Biochemist: The target is the MaoC-like domain-containing protein from Chloroflexota.
Target sequence: MQKTIGEIYTSNSIIIEQTQINKYAEASGDDNPIHLDQDFAQKSNFGGIVAHGMLVLAQISELLTSIFGINWINNGYLDVRFRRPVFVKDSIQSIIEITSIESINDKNEINCKVSCVKNNDESVIVGTAKIYMIYKESKDD
Starting binder: MTKKEKLYKGFYLMITGDYVLYFRKKYGDKKSDEEIKQMALDEMKENYGDDWKEKLKERFKKNFDI

Predicted starting complex, target first:
């Protein structure tokens, strides 16, 4: 599949639910009460239960996978910053824009601006992604 | 766990989950979930070799300030 500079991709919006956070905590072993204990979280500086940052980042990675396939997953590079917390019932959506495409040896180096926004407004993650595409991969998508 | 260990575990889950999602998108109407997971594991071993967990940890260090 041919990619062009300036193309913008967006994910579907999803609502973060406590069940998703609980499943991530179990899988990761990150059981910090800020993610799981309502009373603890309400008394914290956040004022409510927050999603794990890496759980939220996974939405950007999923969108990159849908666009770049195995080349993203095998060899991709992320440089991101977490800007704001995501609370239970927040809606998140990821956005990816291709900013450059450079030929390096027999591969294309694709650079993207990446972000995740909550509630159609506030940035929660911002940064860049880098993907190396082999010239021959266009036949698979 | 330390902050770094939590970040690595999250990266590990994200990447391994992406392999599964990739193969599920391509073959989910043709193959069982167990077949999809095996295809994901096979791809990870093809890409990184038998020491794929250590290679993934090396990739994590390049992607994050660790």
């Amino acid at each position: 599949m041919q990619k062009t500079i300036g193309e913008i991709y967006t994910s579907n919006s999803i609502i973060i639910e406590q069940t998703q956070i609980n499943k991530y905590a179990e899988a990761s072993g990150d059981d910090n009460p800020i993610h799981l204990d309502q009373d603890f979280a309400q008394k914290s500086n956040f004022g409510g239960i927050v999603a794990h940052g890496m759980l939220v980042l996974a939405q950007i990675s999923e969108l990159l996978t849908s666009i770049f396939g195995i080349n993203w997953i095998n060899n991709g590079y992320l440089d991101v910053r977490f800007r704001r917390p995501v609370f239970v019932k927040d809606s998140i959506q990821s956005i990816i824009e291709i900013t450059s495409i450079e030929s390096i040896n027999d591969k294309n180096e694709i650079n993207c601006k990446v972000s995740c926004v909550k509630n159609n407004d506030e940035s929660v993650i911002v940064g860049t992604a880098k993907i190396y595409m082999i010239y021959k991969e266009s036949k698979d998508d | 766990m330390t902050k770094k260990e939590k970040l690595y575990k999250g990266f590990y889950l994200m990447i391994t989950g992406d392999y599964v999602l990739y193969f599920r998108k391509k073959y989910g109407d043709k193959k069982s979930d167990e077949e999809i997971k095996q295809m994901a594991l096979d791809e990870m071993k093809e890409n990184y070799g038998d020491d794929w967990k250590e290679k993934l940890k090396e990739r994590f260090k390049k992607n994050f300030d660790i």

Structural biologist: Every structure and effect we discuss is a structural model's prediction, likely but not verified in the laboratory.

Biochemist: D18, in the binder's helix 1, hydrogen-bonds to target S61 and T65 and packs against S61 and I73. Is binding predicted to survive D18→R intact?

Structural biologist: No, it weakens greatly in the prediction. R18 packs against target E62 and I73, but both hydrogen bonds are gone. Arginine is longer and reverses the charge, so it probably cannot replace aspartate beside those hydroxyls. The starting design stays the current lead.

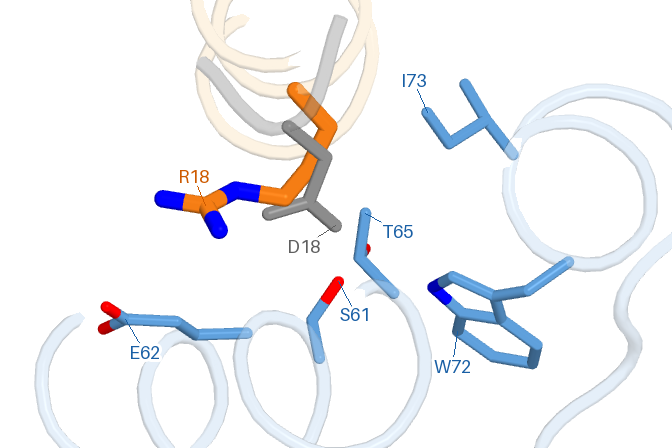
Close-up of D18→R, with the old side chain gray, the new one orange and target residues S61, E62, T65, W72 and I73 blue. Dashes in these pictures mark polar contacts in a single prediction; a bond that most other predictions lack is treated as absent in the text.

Biochemist: Next is a double variant in helix 1, L13→F + Y19→D. L13 packs on target A27 and S28; Y19 packs on I70, I73 and N74 and hydrogen-bonds to N74. Is the pair predicted to strengthen binding?

Structural biologist: No, predicted binding gets much weaker, and the model finds no placement of either new side chain that it trusts. Putting a charge where an aromatic ring met I70 and I73 is a plausible problem, but the pair cannot be split into separate effects. The lead is unchanged.

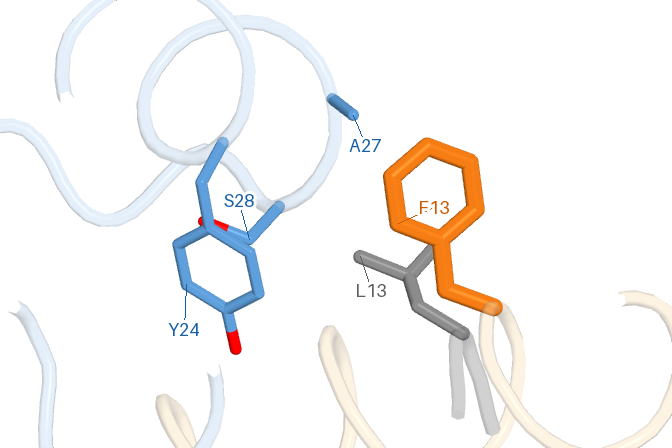
Close-up of L13→F near target residues Y24, A27 and S28, with the variant laid onto the earlier design's pose.

Biochemist: Now E43→D + K62→R. E43, in helix 2, packs on target I70 and hydrogen-bonds to N74; K62, in the C-terminal strand, only grazes Y77. Would the complex be more or less stable?

Structural biologist: Less stable, by prediction. D43 keeps only a marginal contact with I70, perhaps because its side chain is shorter, and the bond to N74 is lost. R62 gains packing on Y77, so the contacts don't show which mutation is responsible. We keep the same lead.

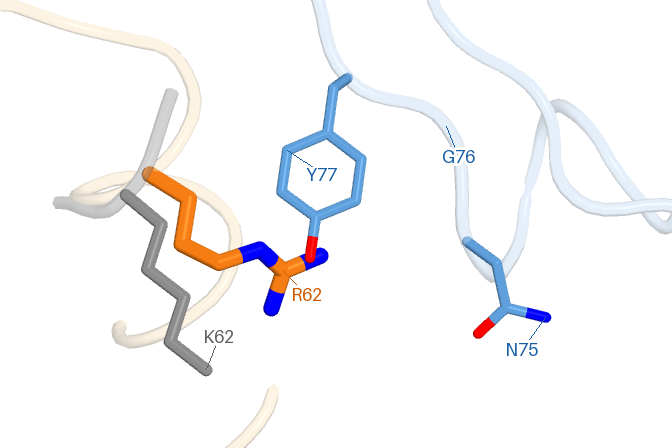
Close-up of K62→R with target residues N75, G76 and Y77.

Biochemist: M1, in the loop before helix 1, packs on target G29. Is binding expected to survive M1→F?

Structural biologist: No, it weakens in the prediction. F1 makes no lasting contact with the target, although N47 gains a hydrogen bond to the backbone of N74. A rigid ring may settle less easily against G29 than flexible methionine does. The lead stands.

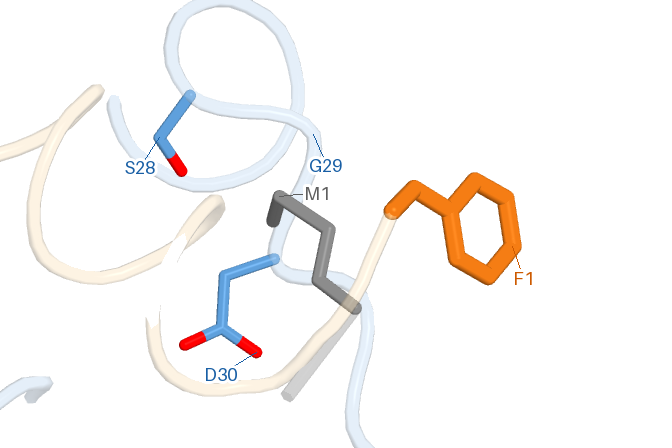
Close-up of M1→F with target residues S28, G29 and D30.

Biochemist: Consider D18→R + Y22→R. D18 has the S61, T65 and I73 contacts we described, and Y22, one helical turn on, packs on target G69, I70 and I73. Does this pair strengthen the predicted binding?

Structural biologist: No, predicted binding gets much weaker, and neither arginine is placed with confidence. Two added positive charges, one replacing an aromatic ring in a largely nonpolar patch, probably suit this surface poorly. D18→R was already harmful alone, so the share due to Y22→R is unknown. The lead remains.

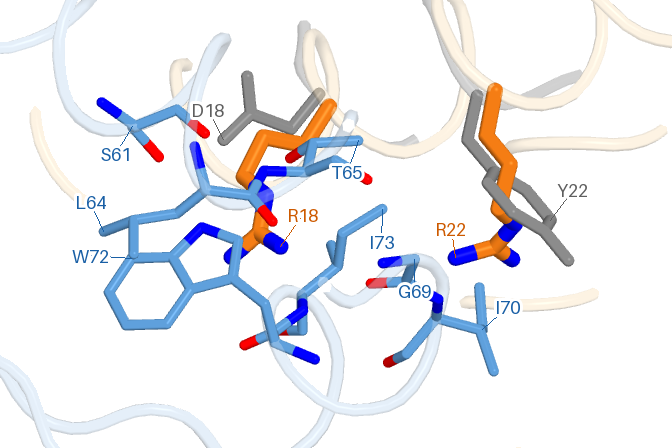
Close-up of D18→R + Y22→R, laid onto the earlier design's pose, with target residues S61, L64, T65, G69, I70, W72 and I73.

Biochemist: Back to E43, which packs on target I70 and hydrogen-bonds to N74. With E43→L, would the complex be more or less stable?

Structural biologist: About equally stable, as modelled. L43 still packs on I70 but gives up the bond to N74. Elsewhere, D18 gains a hydrogen bond to W72, Y19 gains one to the backbone of I73, and R59 packs on G76, while D18 stops packing on I73 and Y19 on I70. The gains may offset the losses. The lead does not change.

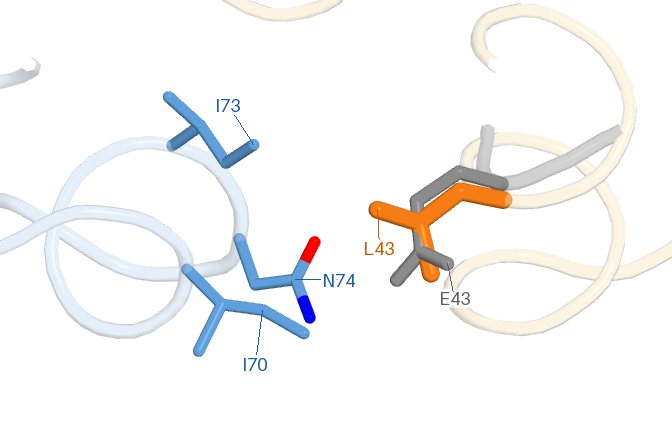
Close-up of E43→L with target residues I70, I73 and N74.

Biochemist: The next variant is K4→E + Y48→F. K4, in helix 1, has no lasting target contact, and Y48, in helix 2, only brushes target I73 and N74. Is binding predicted to survive?

Structural biologist: Yes, and it improves in the prediction. Neither new residue holds a lasting contact. K62 now packs on Y77, while Y19 loses its packing on N74. Those contacts don't explain the gain, and the two mutations can't be separated. This variant becomes the current lead.

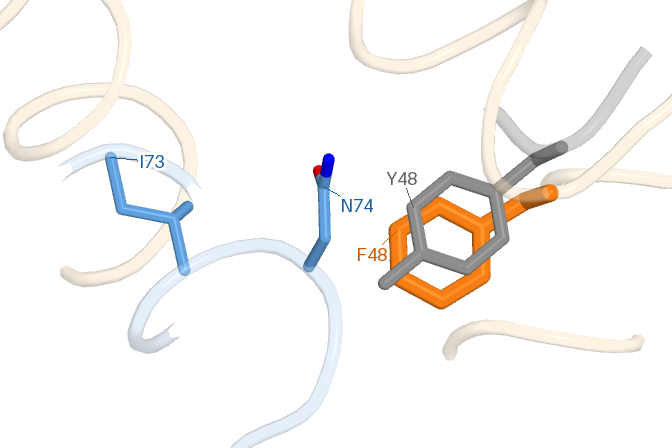
Close-up of Y48→F with target residues I73 and N74.

Biochemist: On that lead, take L13→F + N63→T. L13 packs on target A27 and S28; N63, in the C-terminal loop, hydrogen-bonds through its side chain to the backbone of L78. Is binding predicted to strengthen?

Structural biologist: No, predicted binding gets weaker. F13 keeps the contacts with A27 and S28. T63 packs on L78 without the hydrogen bond, which may cost something, even though F11 gains packing on M54 and F64 on F82. The pair leaves the blame unassigned, and the lead stays put.

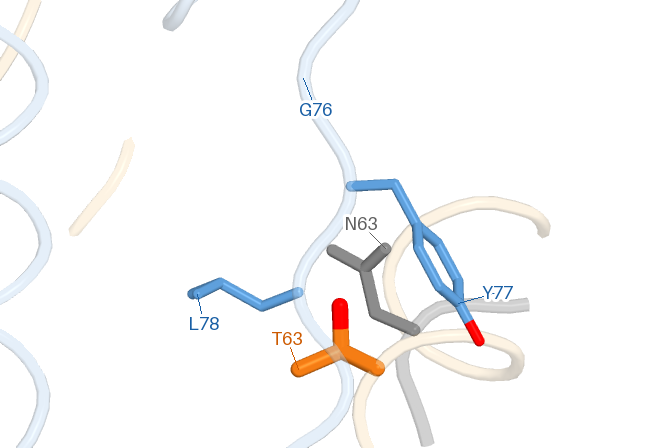
Close-up of N63→T with target residues G76, Y77 and L78.

Biochemist: Now N47→H + D51→N. N47, in helix 2, packs on target N74 and hydrogen-bonds to both its side chain and its backbone. D51, in the following loop, has no lasting contact. More or less stable?

Structural biologist: More stable, by prediction. H47 keeps the packing and the bond to the N74 backbone but loses the side-chain bond; N51 still touches nothing steadily. Y19 regains its packing on N74, which may help. The contributions can't be separated, but both mutations go into the new lead.

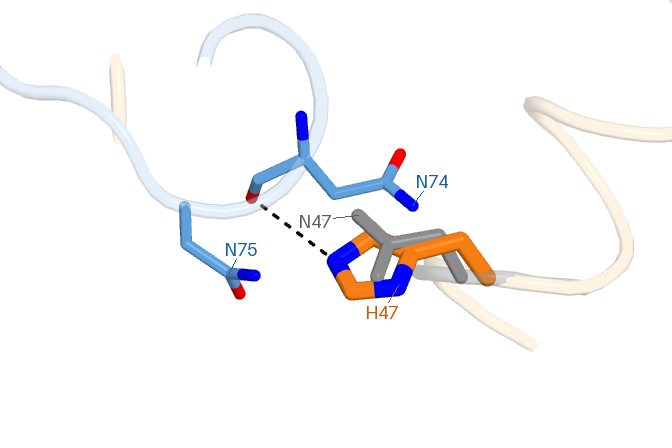
Close-up of N47→H with target residues N74 and N75.

Biochemist: I15, in helix 1, lies at the fringe of target I73. Is binding predicted to survive I15→T intact?

Structural biologist: Yes, intact in the prediction. T15 makes the same marginal contact, though R59 loses a hydrogen bond to the backbone of W72. With so little contact here, a smaller, more polar side chain probably matters little. The lead is retained.

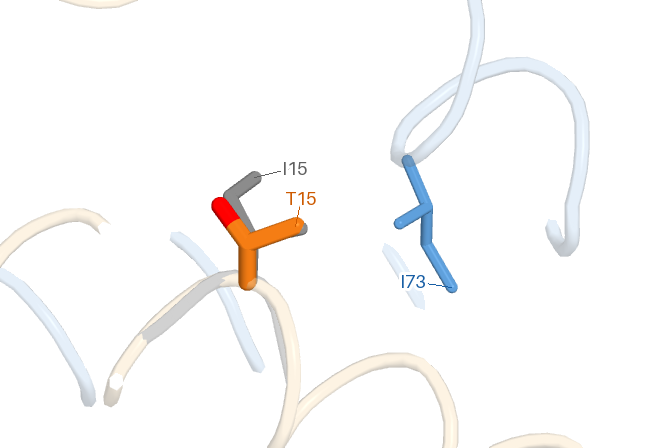
Close-up of I15→T with target residue I73.

Biochemist: D18 again, now hydrogen-bonded to target S61 and packed on S61, T65 and I73. Does D18→A strengthen the predicted binding?

Structural biologist: No, predicted binding gets weaker. A18 packs only on I73, although E43 gains packing on I70. Alanine's small, nonpolar side chain cannot form the lost hydrogen bond, a likely reason for the drop. The lead is unaltered.

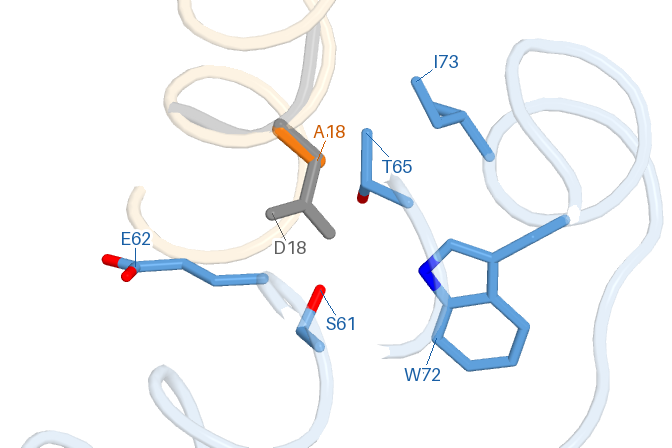
Close-up of D18→A with target residues S61, E62, T65, W72 and I73.

Biochemist: G10, in helix 1, lightly touches target Y24 and M54. If G10→R went in, would the complex be more or less stable?

Structural biologist: Much less stable, as computed. R10 packs on D30 and M54 and forms a salt bridge with D30, but K6 loses its own packing and salt bridge there, and M1 loses G29. I15 gains packing on I73 and E43 on I70. The bulky arginine probably displaces K6 rather than adding to it. We stay with the lead.

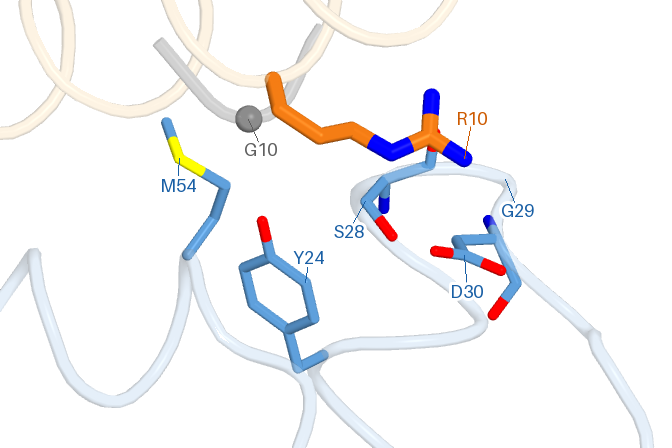
Close-up of G10→R with target residues Y24, S28, G29, D30 and M54.

Biochemist: K9, also in helix 1, just reaches target S28. Is binding predicted to survive K9→R?

Structural biologist: Yes, intact in the prediction, but no better. R9 packs on S28 and hydrogen-bonds to its backbone. The positive charge is kept either way, and the extra contacts bring no computed gain. The lead is not replaced.

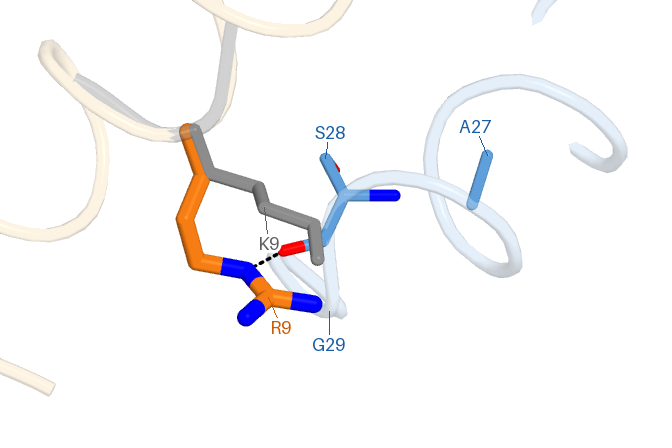
Close-up of K9→R with target residues A27, S28 and G29.

Biochemist: In this lead, E43 only skims target I70 and N74. Is E43→I predicted to strengthen binding?

Structural biologist: No, predicted binding stays about the same. I43 has no lasting contact. F11 gains packing on M54, D18 a hydrogen bond to W72, and R59 a backbone-to-backbone one with L78; L7 loses M54, Y19 its packing on N74, and H47 its bond to the N74 backbone. With E43 contributing so little contact, its loss is probably cheap. The lead holds.

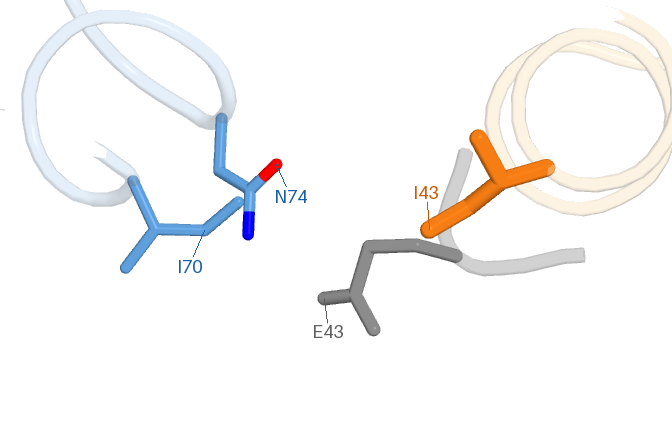
Close-up of E43→I with target residues I70 and N74.

Biochemist: K62, in the C-terminal strand, packs on target Y77. With K62→T, would the complex be more or less stable?

Structural biologist: More stable, by prediction. T62 leaves Y77 and hydrogen-bonds through its side chain to the backbone of V80. F11 gains packing on M54, D18 a hydrogen bond to W72, and R59 a backbone-to-backbone bond with L78; L7 loses M54, Y19 its packing on N74, and N63 its packing on Y77. A short polar side chain probably suits this strand edge. K62→T enters the current lead.

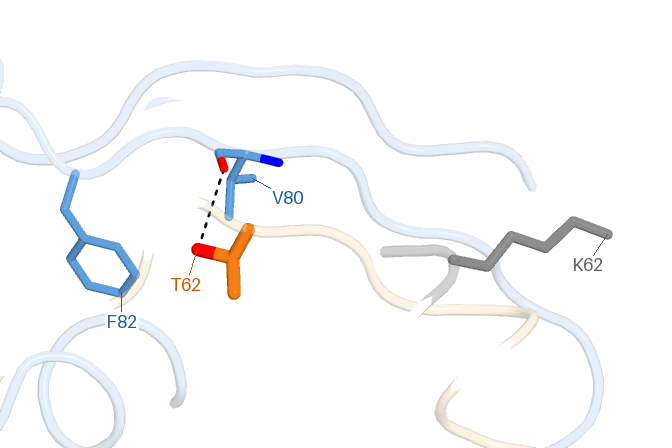
Close-up of K62→T with target residues V80 and F82, the old binder laid onto the new pose.

Biochemist: Next, K26→L + F64→M. K26, in helix 1, has no lasting contact; F64, in the C-terminal loop, packs on target G53, M54 and F82. Is binding predicted to survive intact?

Structural biologist: Yes, intact in the prediction. M64 keeps all three contacts, and L26 still makes none. Methionine is also large and nonpolar, which probably lets it stand in for the ring. The lead is still the K62→T variant.

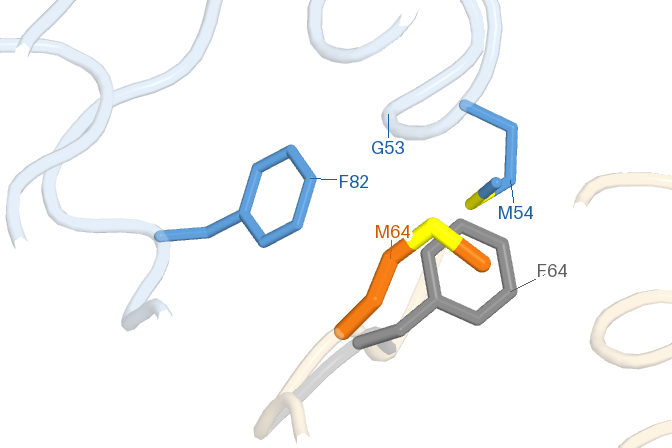
Close-up of F64→M with target residues G53, M54 and F82.

Biochemist: What about F64→A, which trims that same side chain? Is it predicted to strengthen binding?

Structural biologist: No, predicted binding stays about the same. A64 still packs on F82 but loses G53 and M54. The large side chain's extra contacts therefore seem to add little. The lead carries on as before.

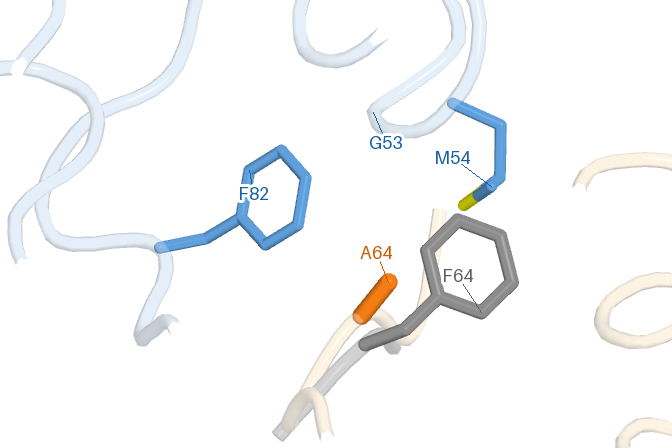
Close-up of F64→A with target residues G53, M54 and F82.

Biochemist: Take K26→N + N63→L. K26 remains without contacts, while N63 packs on target R81 and hydrogen-bonds through its side chain to the backbone of F82. More or less stable?

Structural biologist: About equally stable, as modelled. L63 keeps R81, and its own backbone now bonds with those of V80 and F82, which may compensate for the lost side-chain bond. D65 gains a salt bridge with R81 and a backbone bond with F82, and T62 packs on F82. In exchange, T62 loses its bond to V80, F64 its packing on M54, and I66 its backbone bond with G53. The lead is kept.

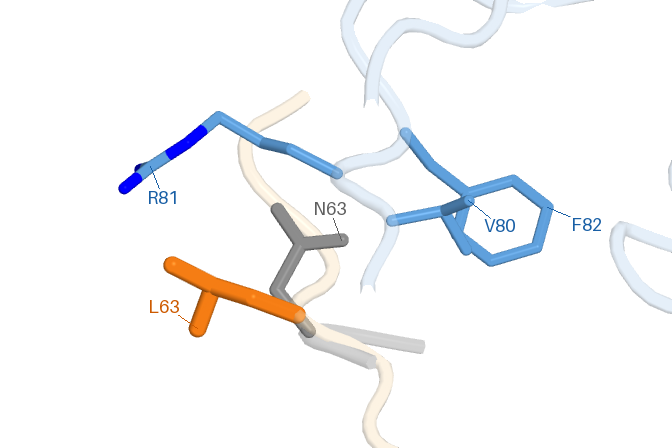
Close-up of N63→L with target residues V80, R81 and F82.

Biochemist: Which design is best overall, then?

Structural biologist: The K62→T variant, which also carries K4→E, Y48→F, N47→H and D51→N. Its predicted binding is far better than the starting design's.
Final binder: MTKEEKLYKGFYLMITGDYVLYFRKKYGDKKSDEEIKQMALDEMKEHFGDNWKEKLKERFKTNFDI

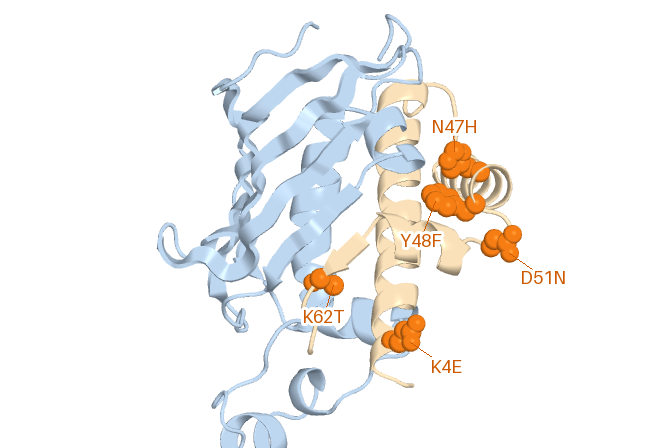
The whole final complex, with the target pale blue, the binder pale orange and the side chains that differ from the start shown as orange spheres.

Biochemist: So what does this target want from a binder?

Structural biologist: The predictions favor a helix 1 that keeps aspartate at 18, facing target S61, T65 and W72; both arginine and alanine weaken binding there. They also favor a small residue at 10, leaving K6 free to pair with D30, and flexible methionine rather than phenylalanine at 1. Y19 and Y22 supply aromatic packing around I70 and I73. Charged replacements there look risky, though they were tried only in pairs. L13→F also appeared only in weaker pairs, so leucine is the safer choice.

At the C-terminal end, threonine at 62 is favored for its bond to the V80 backbone. R59 spans the W72 to L78 stretch with side-chain and backbone bonds, but no replacement was tried. Histidine at 47 is compatible with N74, though its gain came together with D51→N. Positions 9, 15, 43 and 64 look more forgiving: the single mutations there changed little. More contacts alone are a poor guide, since the arginine at 10 gained a salt bridge and still weakened the predicted complex.